The starting design is a 125-residue nanobody directed at an EthD domain-containing protein from Crucibulum laeve. Residues are numbered sequentially along each chain, without an antibody numbering scheme. Nothing here is measured in a lab: the structures and the effect of every substitution come from computer prediction.

Target sequence: MPTTIIVLFKRRPGITNEEFINGCNTAVPQFQSMGVFNQGKITRFNKFHVSLEQAKQLSSLKPDVAASSFDAMVELEVNSIQEFIGNFDQSEYLEKVAGAQQKLIDPSSLQVMIGGYDVKFP

Starting nanobody: QVQLVETGGGLVQAGGSLRLSCAASGRTFSKYNMAWFRQAPGTEREFVALIDSGGLTLYADSVKGRFVISRDNDKNMAYLQMNSLKSEDTAIYYCGAKKPGFFVNLTSVGSYSYWGQGTQVTVSS

Predicted complex (target, then binder):
């Protein structure tokens, strides 16, 4: 049964939202070059960014909605958490991705949710 | 691998200051995220301050404005300047180190791979 890993985070203090989004887009190919992708241990990868404009529109239309303070989400679908973790090479991550993560992400903000989709409406 | 040694603990009166040092051995210190945690008797080790490999500093609410974390990559040192000390700051202070990682939240004690032996700080009233 496929499992979805969702990682929520805030942008690093001191960078703009534009710098954050552009930096994340530049980092995606580096992350996708990792062996865990080439070995098929990740079956779906999506990146979500909060739209400040759309969040403002929602707040105006429905002011009683509590919005979160996260700036982005990464979504990974895997067939096996054990195989994903076991094939995640920390040295490769350090070489290819960690520098970009350091420049872009608030290291105190990372939170992880793990679960599965129950699709109700296509 | 990294070995860490804390120094600078001791007895100090409330309102006083101490500076803790964390000497690191091993290559690539500049790539490590560094943090100070503390543990009082009967409690779990709690986050105090961090300085990541890029120089970002973050503090626990209880120490913000009183403590300053810094690092010197040329000397393989991390420092914790503790000012305006209070009796509740009494604890063993530990230096921790971690390379950047994908799922790592740097305020979590479980995220750190290397620890020093700790140095005692005692604040008398």
């Amino acid at each position: 049964m496929p499992t979805t890993i969702i990682v929520l985070f805030k942008r690093r203090p001191g960078i703009t939202n534009e710098e954050f989004i552009n930096g994340c887009n530049t980092a995606v190919p580096q992350f996708q070059s990792m062996g865990v992708f080439n070995q098929g241990k990740i079956t779906r990868f999506n990146k979500f960014h909060v739209s400040l404009e759309q969040a403002k529109q929602l707040s105006s239309l429905k002011p009683d909605v509590a919005a979160s303070s996260f700036d982005a989400m990464v979504e990974l679908e895997v067939n096996s958490i054990q195989e994903f973790i076991g094939n995640f090479d920390q040295s490769e991550y350090l070489e290819k991705v960690a520098g970009a993560q350091q420049k872009l992400i608030d290291p105190s903000s990372l939170q992880v949710m793990i679960g599965g989709y129950d699709v109700k409406f296509p | 691998q990294v070995q860490l040694v804390e120094t600078g603990g001791g007895l100090v009166q409330a309102g006083g200051s101490l500076r803790l040092s964390c000497a690191a051995s091993g290559r690539t210190f500049s790539k490590y995220n560094m943090a100070w945690f503390r543990q009082a008797p009967g409690t779990e080790r709690e986050f105090v301050a961090l300085i990541d490999s890029g120089g970002l500093t973050l503090y626990a609410d209880s120490v913000k404005g009183r403590f300053v974390i810094s690092r010197d990559n040329d000397k393989n040192m991390a420092y914790l300047q503790m000012n305006s000390l209070k009796s509740e700051d009494t604890a063993i202070y530990y230096c921790g180190a971690k390379k950047p990682g994908f799922f790592v939240n740097l305020t979590s004690v479980g995220s750190y791979s290397y620890w020093g032996q700790g140095t005692q700080v005692t604040v008398s009233s």

The binder engages the target through two loops. In CDR2, Asp52 forms a salt bridge with target Arg12, and Leu56 rests against target Arg12, Pro13 and Pro107. In CDR3, Phe102 and Phe103 reach a hydrophobic surface that includes target Ile5, Val7, Phe84 and Phe88, while Asn105 and Leu106 hydrogen-bond to the backbone of the target loop running from Pro107 to Leu110.

Each candidate is made from, and compared with, the best design so far, called the parent. Substitutions always refer to the binder.

## Candidate 1: L50F+L56I+K99T

In CDR2, Leu50 grazes target Pro107 and Leu56 covers target Arg12, Pro13 and Pro107; in CDR3, Lys99 lies against target Leu94. Replacing all three is predicted to impair binding. The candidate has no reliable pose, so its contacts cannot be read, and no single substitution can be blamed.

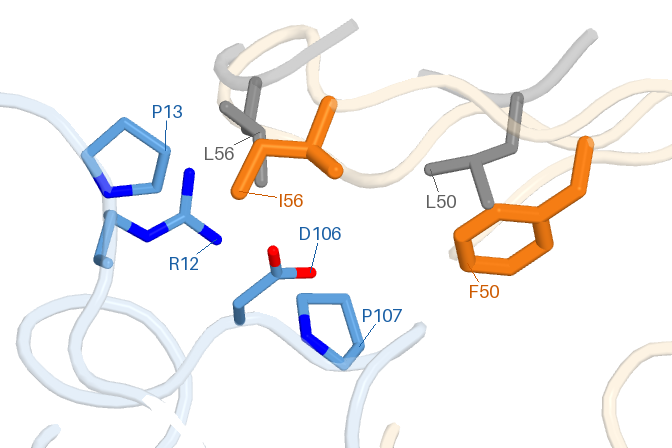
L56I and L50F near target Arg12, Pro13, Asp106 and Pro107, with old side chains gray, new ones orange and target residues blue. In every panel, a dashed line is a polar contact in that particular model; the description keeps to bonds found in a majority of the models.

## Candidate 2: L58T

Binder Leu58, in CDR2, rests on target Ser108. With threonine here, computed binding goes up sharply, and this candidate becomes the parent. Thr58 touches the same serine. A smaller, polar side chain may suit that polar neighbor better, but the contacts do not explain so large a gain.

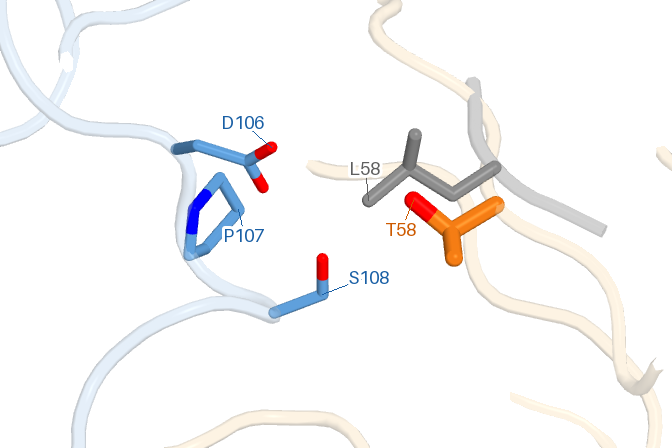
L58T beside target Asp106, Pro107 and Ser108.

## Candidate 3: L50Y

Binder Leu50 only brushes target Pro107. The tyrosine version ranks far lower. Tyr50 makes hardly any contact either, and despite some new contacts elsewhere, binder Asn105 loses its hydrogen bonds to the backbone of target Ser108 and Leu110. The bulky ring probably disturbs the seating of CDR3.

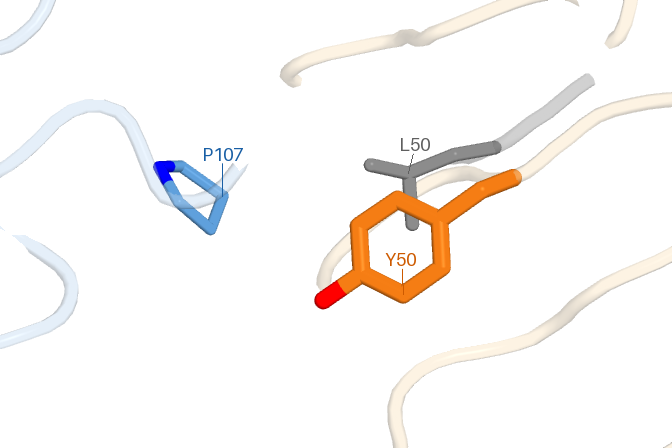
L50Y next to target Pro107.

## Candidate 4: F103W

Phe103 of CDR3 sits against target Ile5, Val7 and Phe84. Tryptophan leaves computed binding about the same, and the parent stays. Trp103 keeps target Ile5 and Phe84 while trading Val7 for Ile85, which suggests that this hydrophobic patch accommodates either ring.

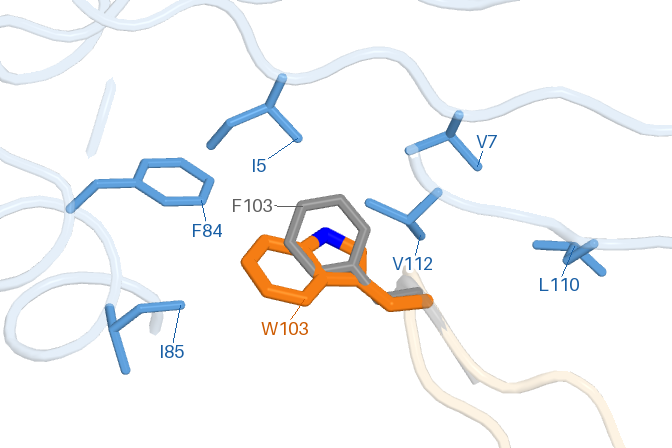
F103W among target Ile5, Val7, Phe84, Ile85, Leu110 and Val112.

## Candidate 5: D52L+L56R+L106V

Binder Asp52 pairs with target Arg12, Leu56 lies over that arginine and target Pro13, and Leu106 shares a backbone hydrogen bond with target Pro107, which all three touch. Computed binding falls steeply, and no dependable pose emerges. Removing a negative charge and adding a positive one beside target Arg12 is a plausible cause, though the substitutions are not separated here.

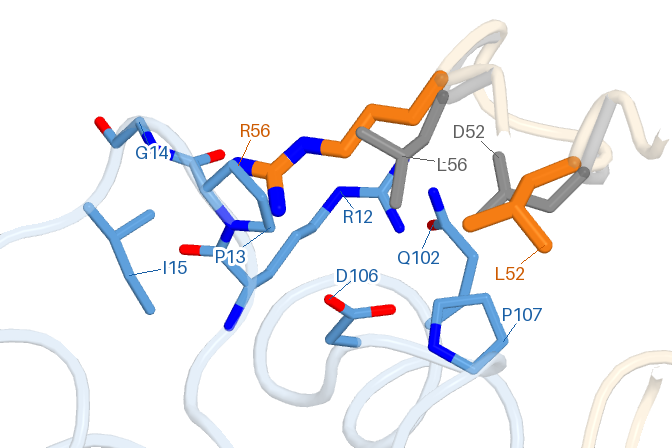
L56R and D52L, laid onto the parent's pose, near target Arg12, Pro13, Gln102 and Pro107.

## Candidate 6: F102L+S108K+V109A

Binder Phe102 contacts target Phe31, Leu76, Phe88 and Tyr93, whereas binder Ser108 and Val109, later in CDR3, have no lasting contact. The combination is predicted to improve binding, and all three substitutions are carried forward. Leu102 lies against target Phe84 and Phe88, while Lys108 and Ala109 stay clear of the target. Leucine may fit better between those rings, but the other two substitutions could also contribute by shaping the loop.

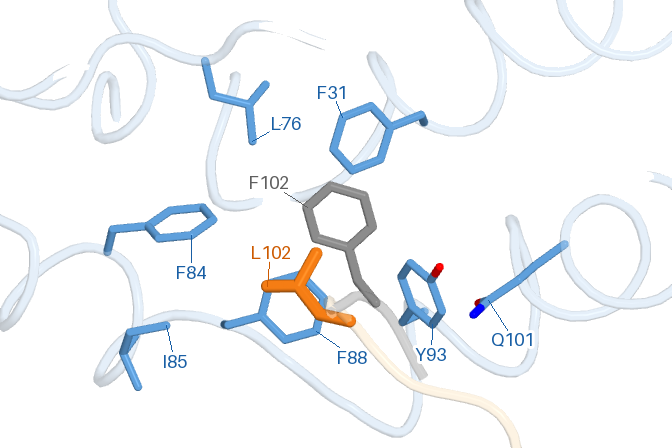
F102L among target Phe31, Leu76, Phe84, Phe88 and Tyr93.

## Candidate 7: S53T+V104G+L106V

Ser53 of CDR2 grazes target Gln102, and Val104 of CDR3 brushes target Pro107 and Leu110. Binder Leu106 lies against target Pro107 and bonds to its backbone. This candidate ranks far below the parent. Thr53 gains a hydrogen bond to target Gln102 and Gly104 barely reaches target Leu110. Val106 touches target Pro107 and Ser108 but lacks the backbone bond. That loss, or a looser loop with glycine, may be responsible.

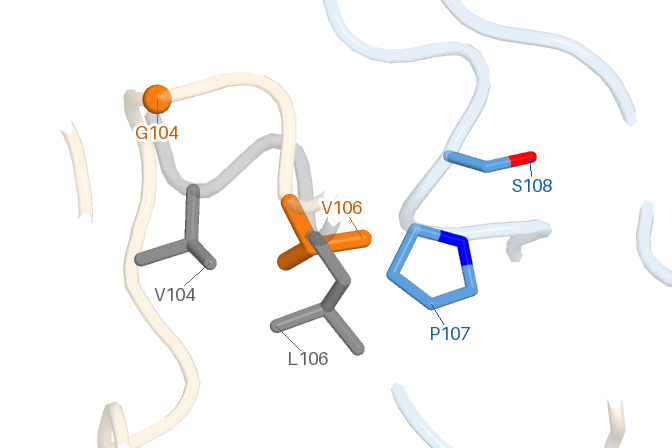
L106V and V104G near target Pro107 and Ser108.

## Candidate 8: S113D

Ser113 of CDR3 has no steady contact with the target. Aspartate makes essentially no difference to the ranking and is not kept. It also stays off the target, so its charge presumably has little to act on.

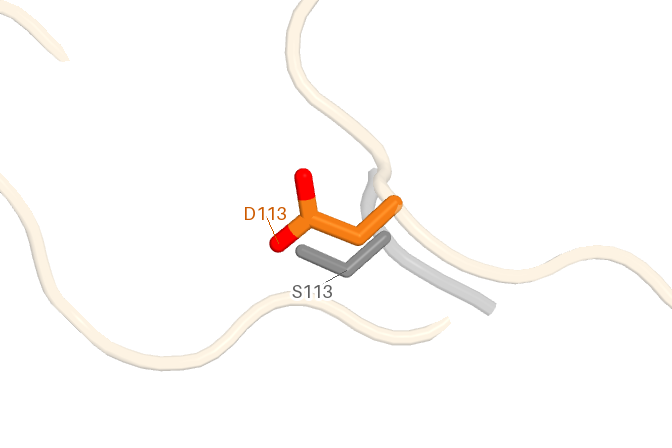
S113D, with no target residue close enough to be drawn.

## Candidate 9: D52Y+G54L+L56S

All three positions lie in CDR2: Asp52 makes the salt bridge to target Arg12, Gly54 skims target Arg12 and Gln102, and Leu56 covers target Arg12, Pro13 and Pro107. The set is predicted to impair binding severely. The pose shifts, with Tyr52 against target Gln102 and Pro107, Leu54 against Gln102, and Ser56 scarcely touching it. Losing both the charge pair and the leucine's cover probably unseats the loop.

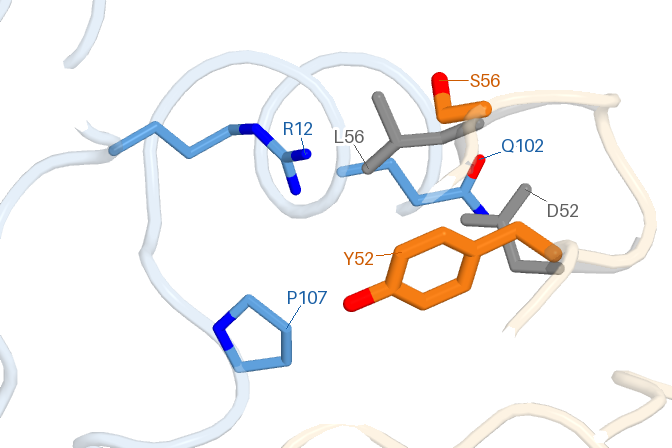
D52Y and L56S, with the parent laid onto the new pose, near target Arg12, Gln102 and Pro107.

## Candidate 10: N105A

Asn105 of CDR3 hydrogen-bonds to the backbone of target Ser108 and Leu110. With alanine, computed binding goes down a long way. Ala105 makes no steady contact, and neighboring binder Leu106 loses its backbone bond to target Pro107. A methyl group cannot hydrogen-bond, so the asparagine's amide appears to fasten this stretch of CDR3 to the target.

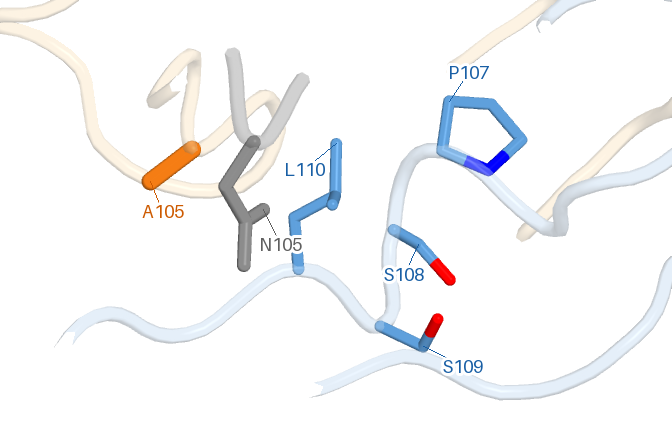
N105A beside target Pro107, Ser108, Ser109 and Leu110.

## Candidate 11: N105F

The same binder asparagine, bonded to target Ser108 and Leu110, now becomes phenylalanine. The result ranks far lower. Phe105 reaches target Val112, but the asparagine's bonds disappear, as do those from binder Gly101 to target Gln101 and binder Leu106 to target Pro107. With small and large nonpolar residues both faring poorly, hydrogen bonding seems to be what this position needs.

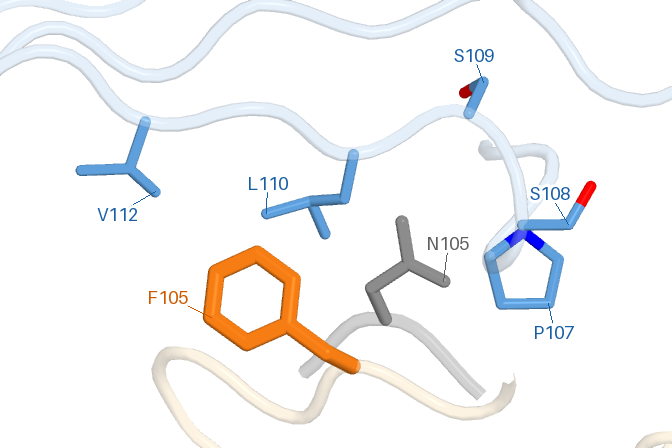
N105F near target Pro107, Ser108, Leu110 and Val112.

## Candidate 12: L56S

Binder Leu56, lying across target Arg12, Pro13 and Pro107, is here changed alone. Serine is predicted to impair binding greatly. Ser56 just grazes target Arg12, and binder Asp52 loses its contact with target Pro107. A short polar side chain probably cannot cover the nonpolar surface formed by two proline rings and the arginine's carbon chain.

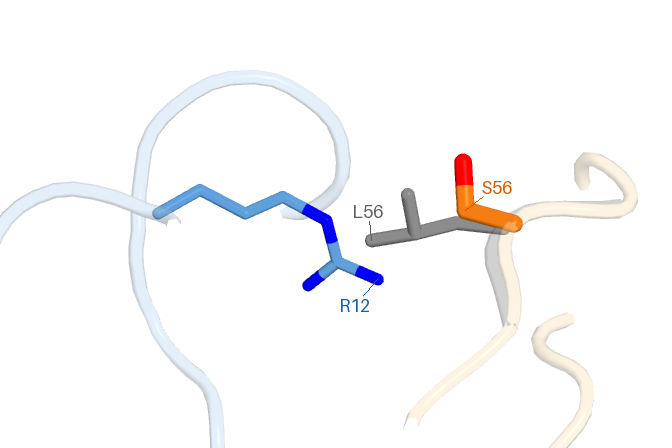
L56S, with the parent laid onto the new pose, beside target Arg12.

## Candidate 13: L106P

Leu106 of CDR3 meets target Pro107 through both packing and a backbone hydrogen bond. Proline brings computed binding down. Pro106 still touches target Pro107, but the bond is gone, as it is with valine in candidate 7. Proline has no backbone NH, and both residues restrict backbone shape, which may spoil the close approach of the two chains.

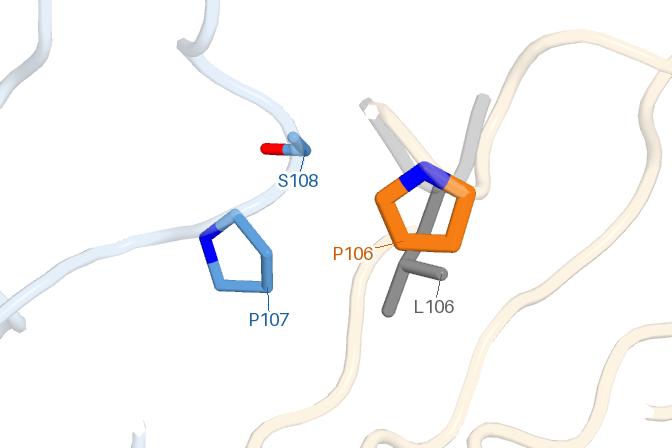
L106P beside target Pro107 and Ser108.

## Candidate 14: D52Y

Binder Asp52 pairs with target Arg12 and touches target Pro107. Tyrosine alone sends the design far down the ranking. Tyr52 lies against target Gln102 and Pro107, and binder Thr57 gains a backbone hydrogen bond to target Arg12, but binder Leu56 leaves both prolines. The new contacts apparently cannot replace the salt bridge and the packing around it.

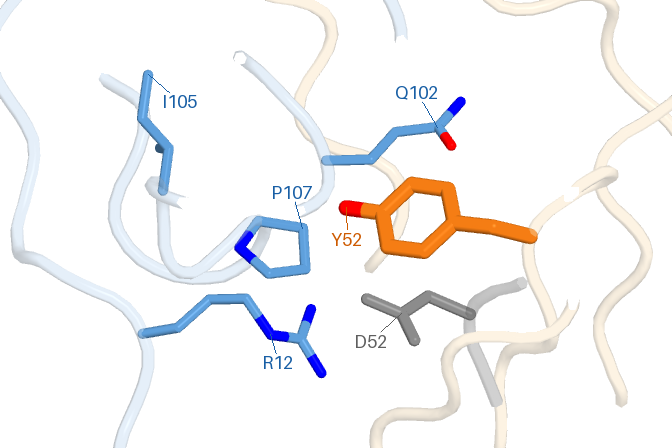
D52Y among target Arg12, Gln102, Ile105 and Pro107.

## Candidate 15: G101Y

Gly101 of CDR3 hydrogen-bonds through its backbone to target Gln101. Adding a tyrosine side chain is predicted to impair binding. Tyr101 contacts target Phe88 and Gln90, but the bond is lost, and binder Leu102 and Phe103 slip off target Phe84 and Ile5, respectively, onto other residues. Glycine's small size probably lets the loop sit close.

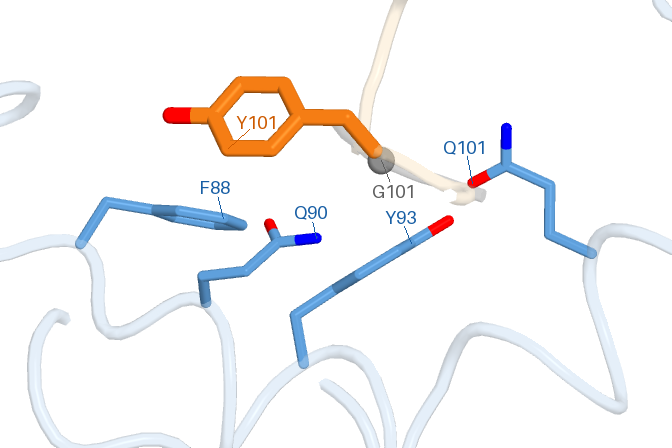
G101Y near target Phe88, Gln90, Tyr93 and Gln101.

## Candidate 16: N33D+D52Y+L56A

Asn33 of CDR1 has no persistent target contact, while binder Asp52 and Leu56 both engage target Arg12 and Pro107. Computed binding drops heavily. In a shifted pose, Asp33 and Ala56 make only glancing contacts, and Tyr52 again lies against target Gln102 and Pro107. D52Y is costly by itself and could account for the drop, so little can be said about N33D.

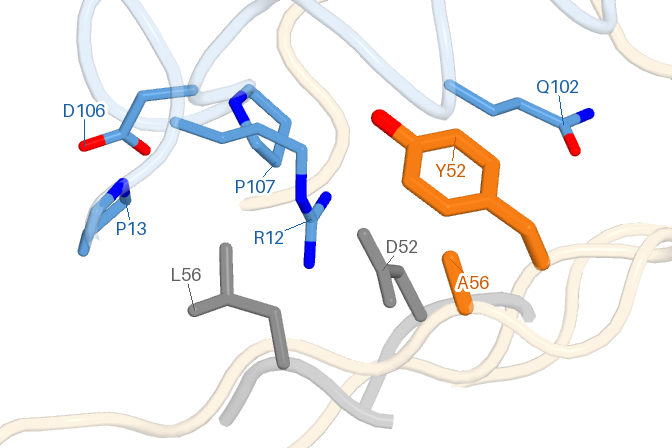
D52Y and L56A near target Arg12, Pro13, Gln102, Asp106 and Pro107.

## Candidate 17: P100G

Pro100 of CDR3 rests against target Leu94 and Ala98. The glycine version ranks higher and replaces the parent. Gly100 gives up that packing and forms a backbone hydrogen bond to target Gln90. Removing the proline ring frees the backbone, which likely lets it turn toward this polar partner.

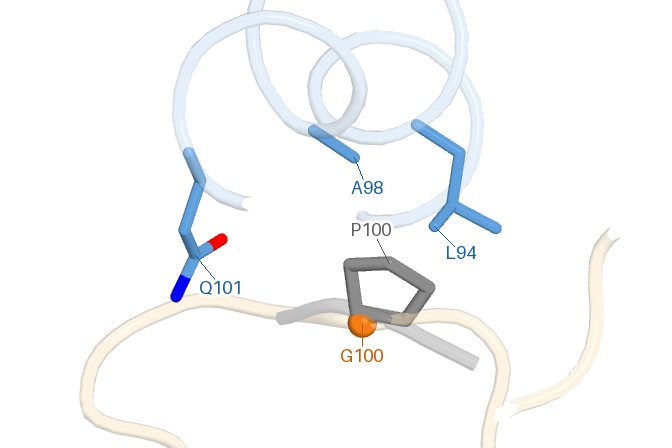
P100G near target Leu94, Ala98 and Gln101.

## The final design

Candidate 17 is the best overall, carrying L58T+P100G+F102L+S108K+V109A. It ranks far higher than the starting design, and its interface is predicted with confidence.

Final nanobody: QVQLVETGGGLVQAGGSLRLSCAASGRTFSKYNMAWFRQAPGTEREFVALIDSGGLTTYADSVKGRFVISRDNDKNMAYLQMNSLKSEDTAIYYCGAKKGGLFVNLTKAGSYSYWGQGTQVTVSS

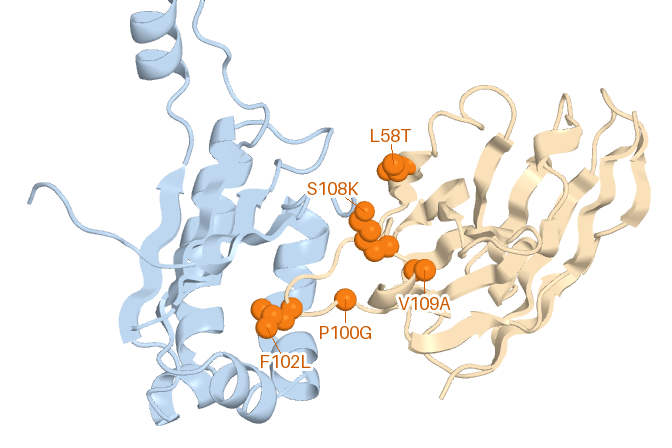
The whole final complex, with the target pale blue, the binder pale orange and side chains that differ from the start as orange spheres.

## What this target wants

In CDR2, the predictions favor an acidic residue at binder position 52 to pair with target Arg12, and leucine at 56 to cover that arginine and target Pro13 and Pro107. Threonine is preferred to leucine at 58, beside target Ser108.

In CDR3, they favor glycines at binder positions 100 and 101, whose backbones bond to target Gln90 and Gln101. Hydrophobic side chains should follow: leucine at 102 against target Phe84 and Phe88, though it is tested only alongside two other substitutions, and phenylalanine or tryptophan at 103 against target Ile5 and Phe84. Binder Asn105 and Leu106 then supply hydrogen bonds to the backbone of target Pro107, Ser108 and Leu110.

The predictions argue against aromatic rings at binder positions 50, 52 and 101, a short side chain at 56, nonpolar replacements at 105 and proline at 106. New packing generally does not make up for a lost salt bridge or lost hydrogen bonds to the target's backbone.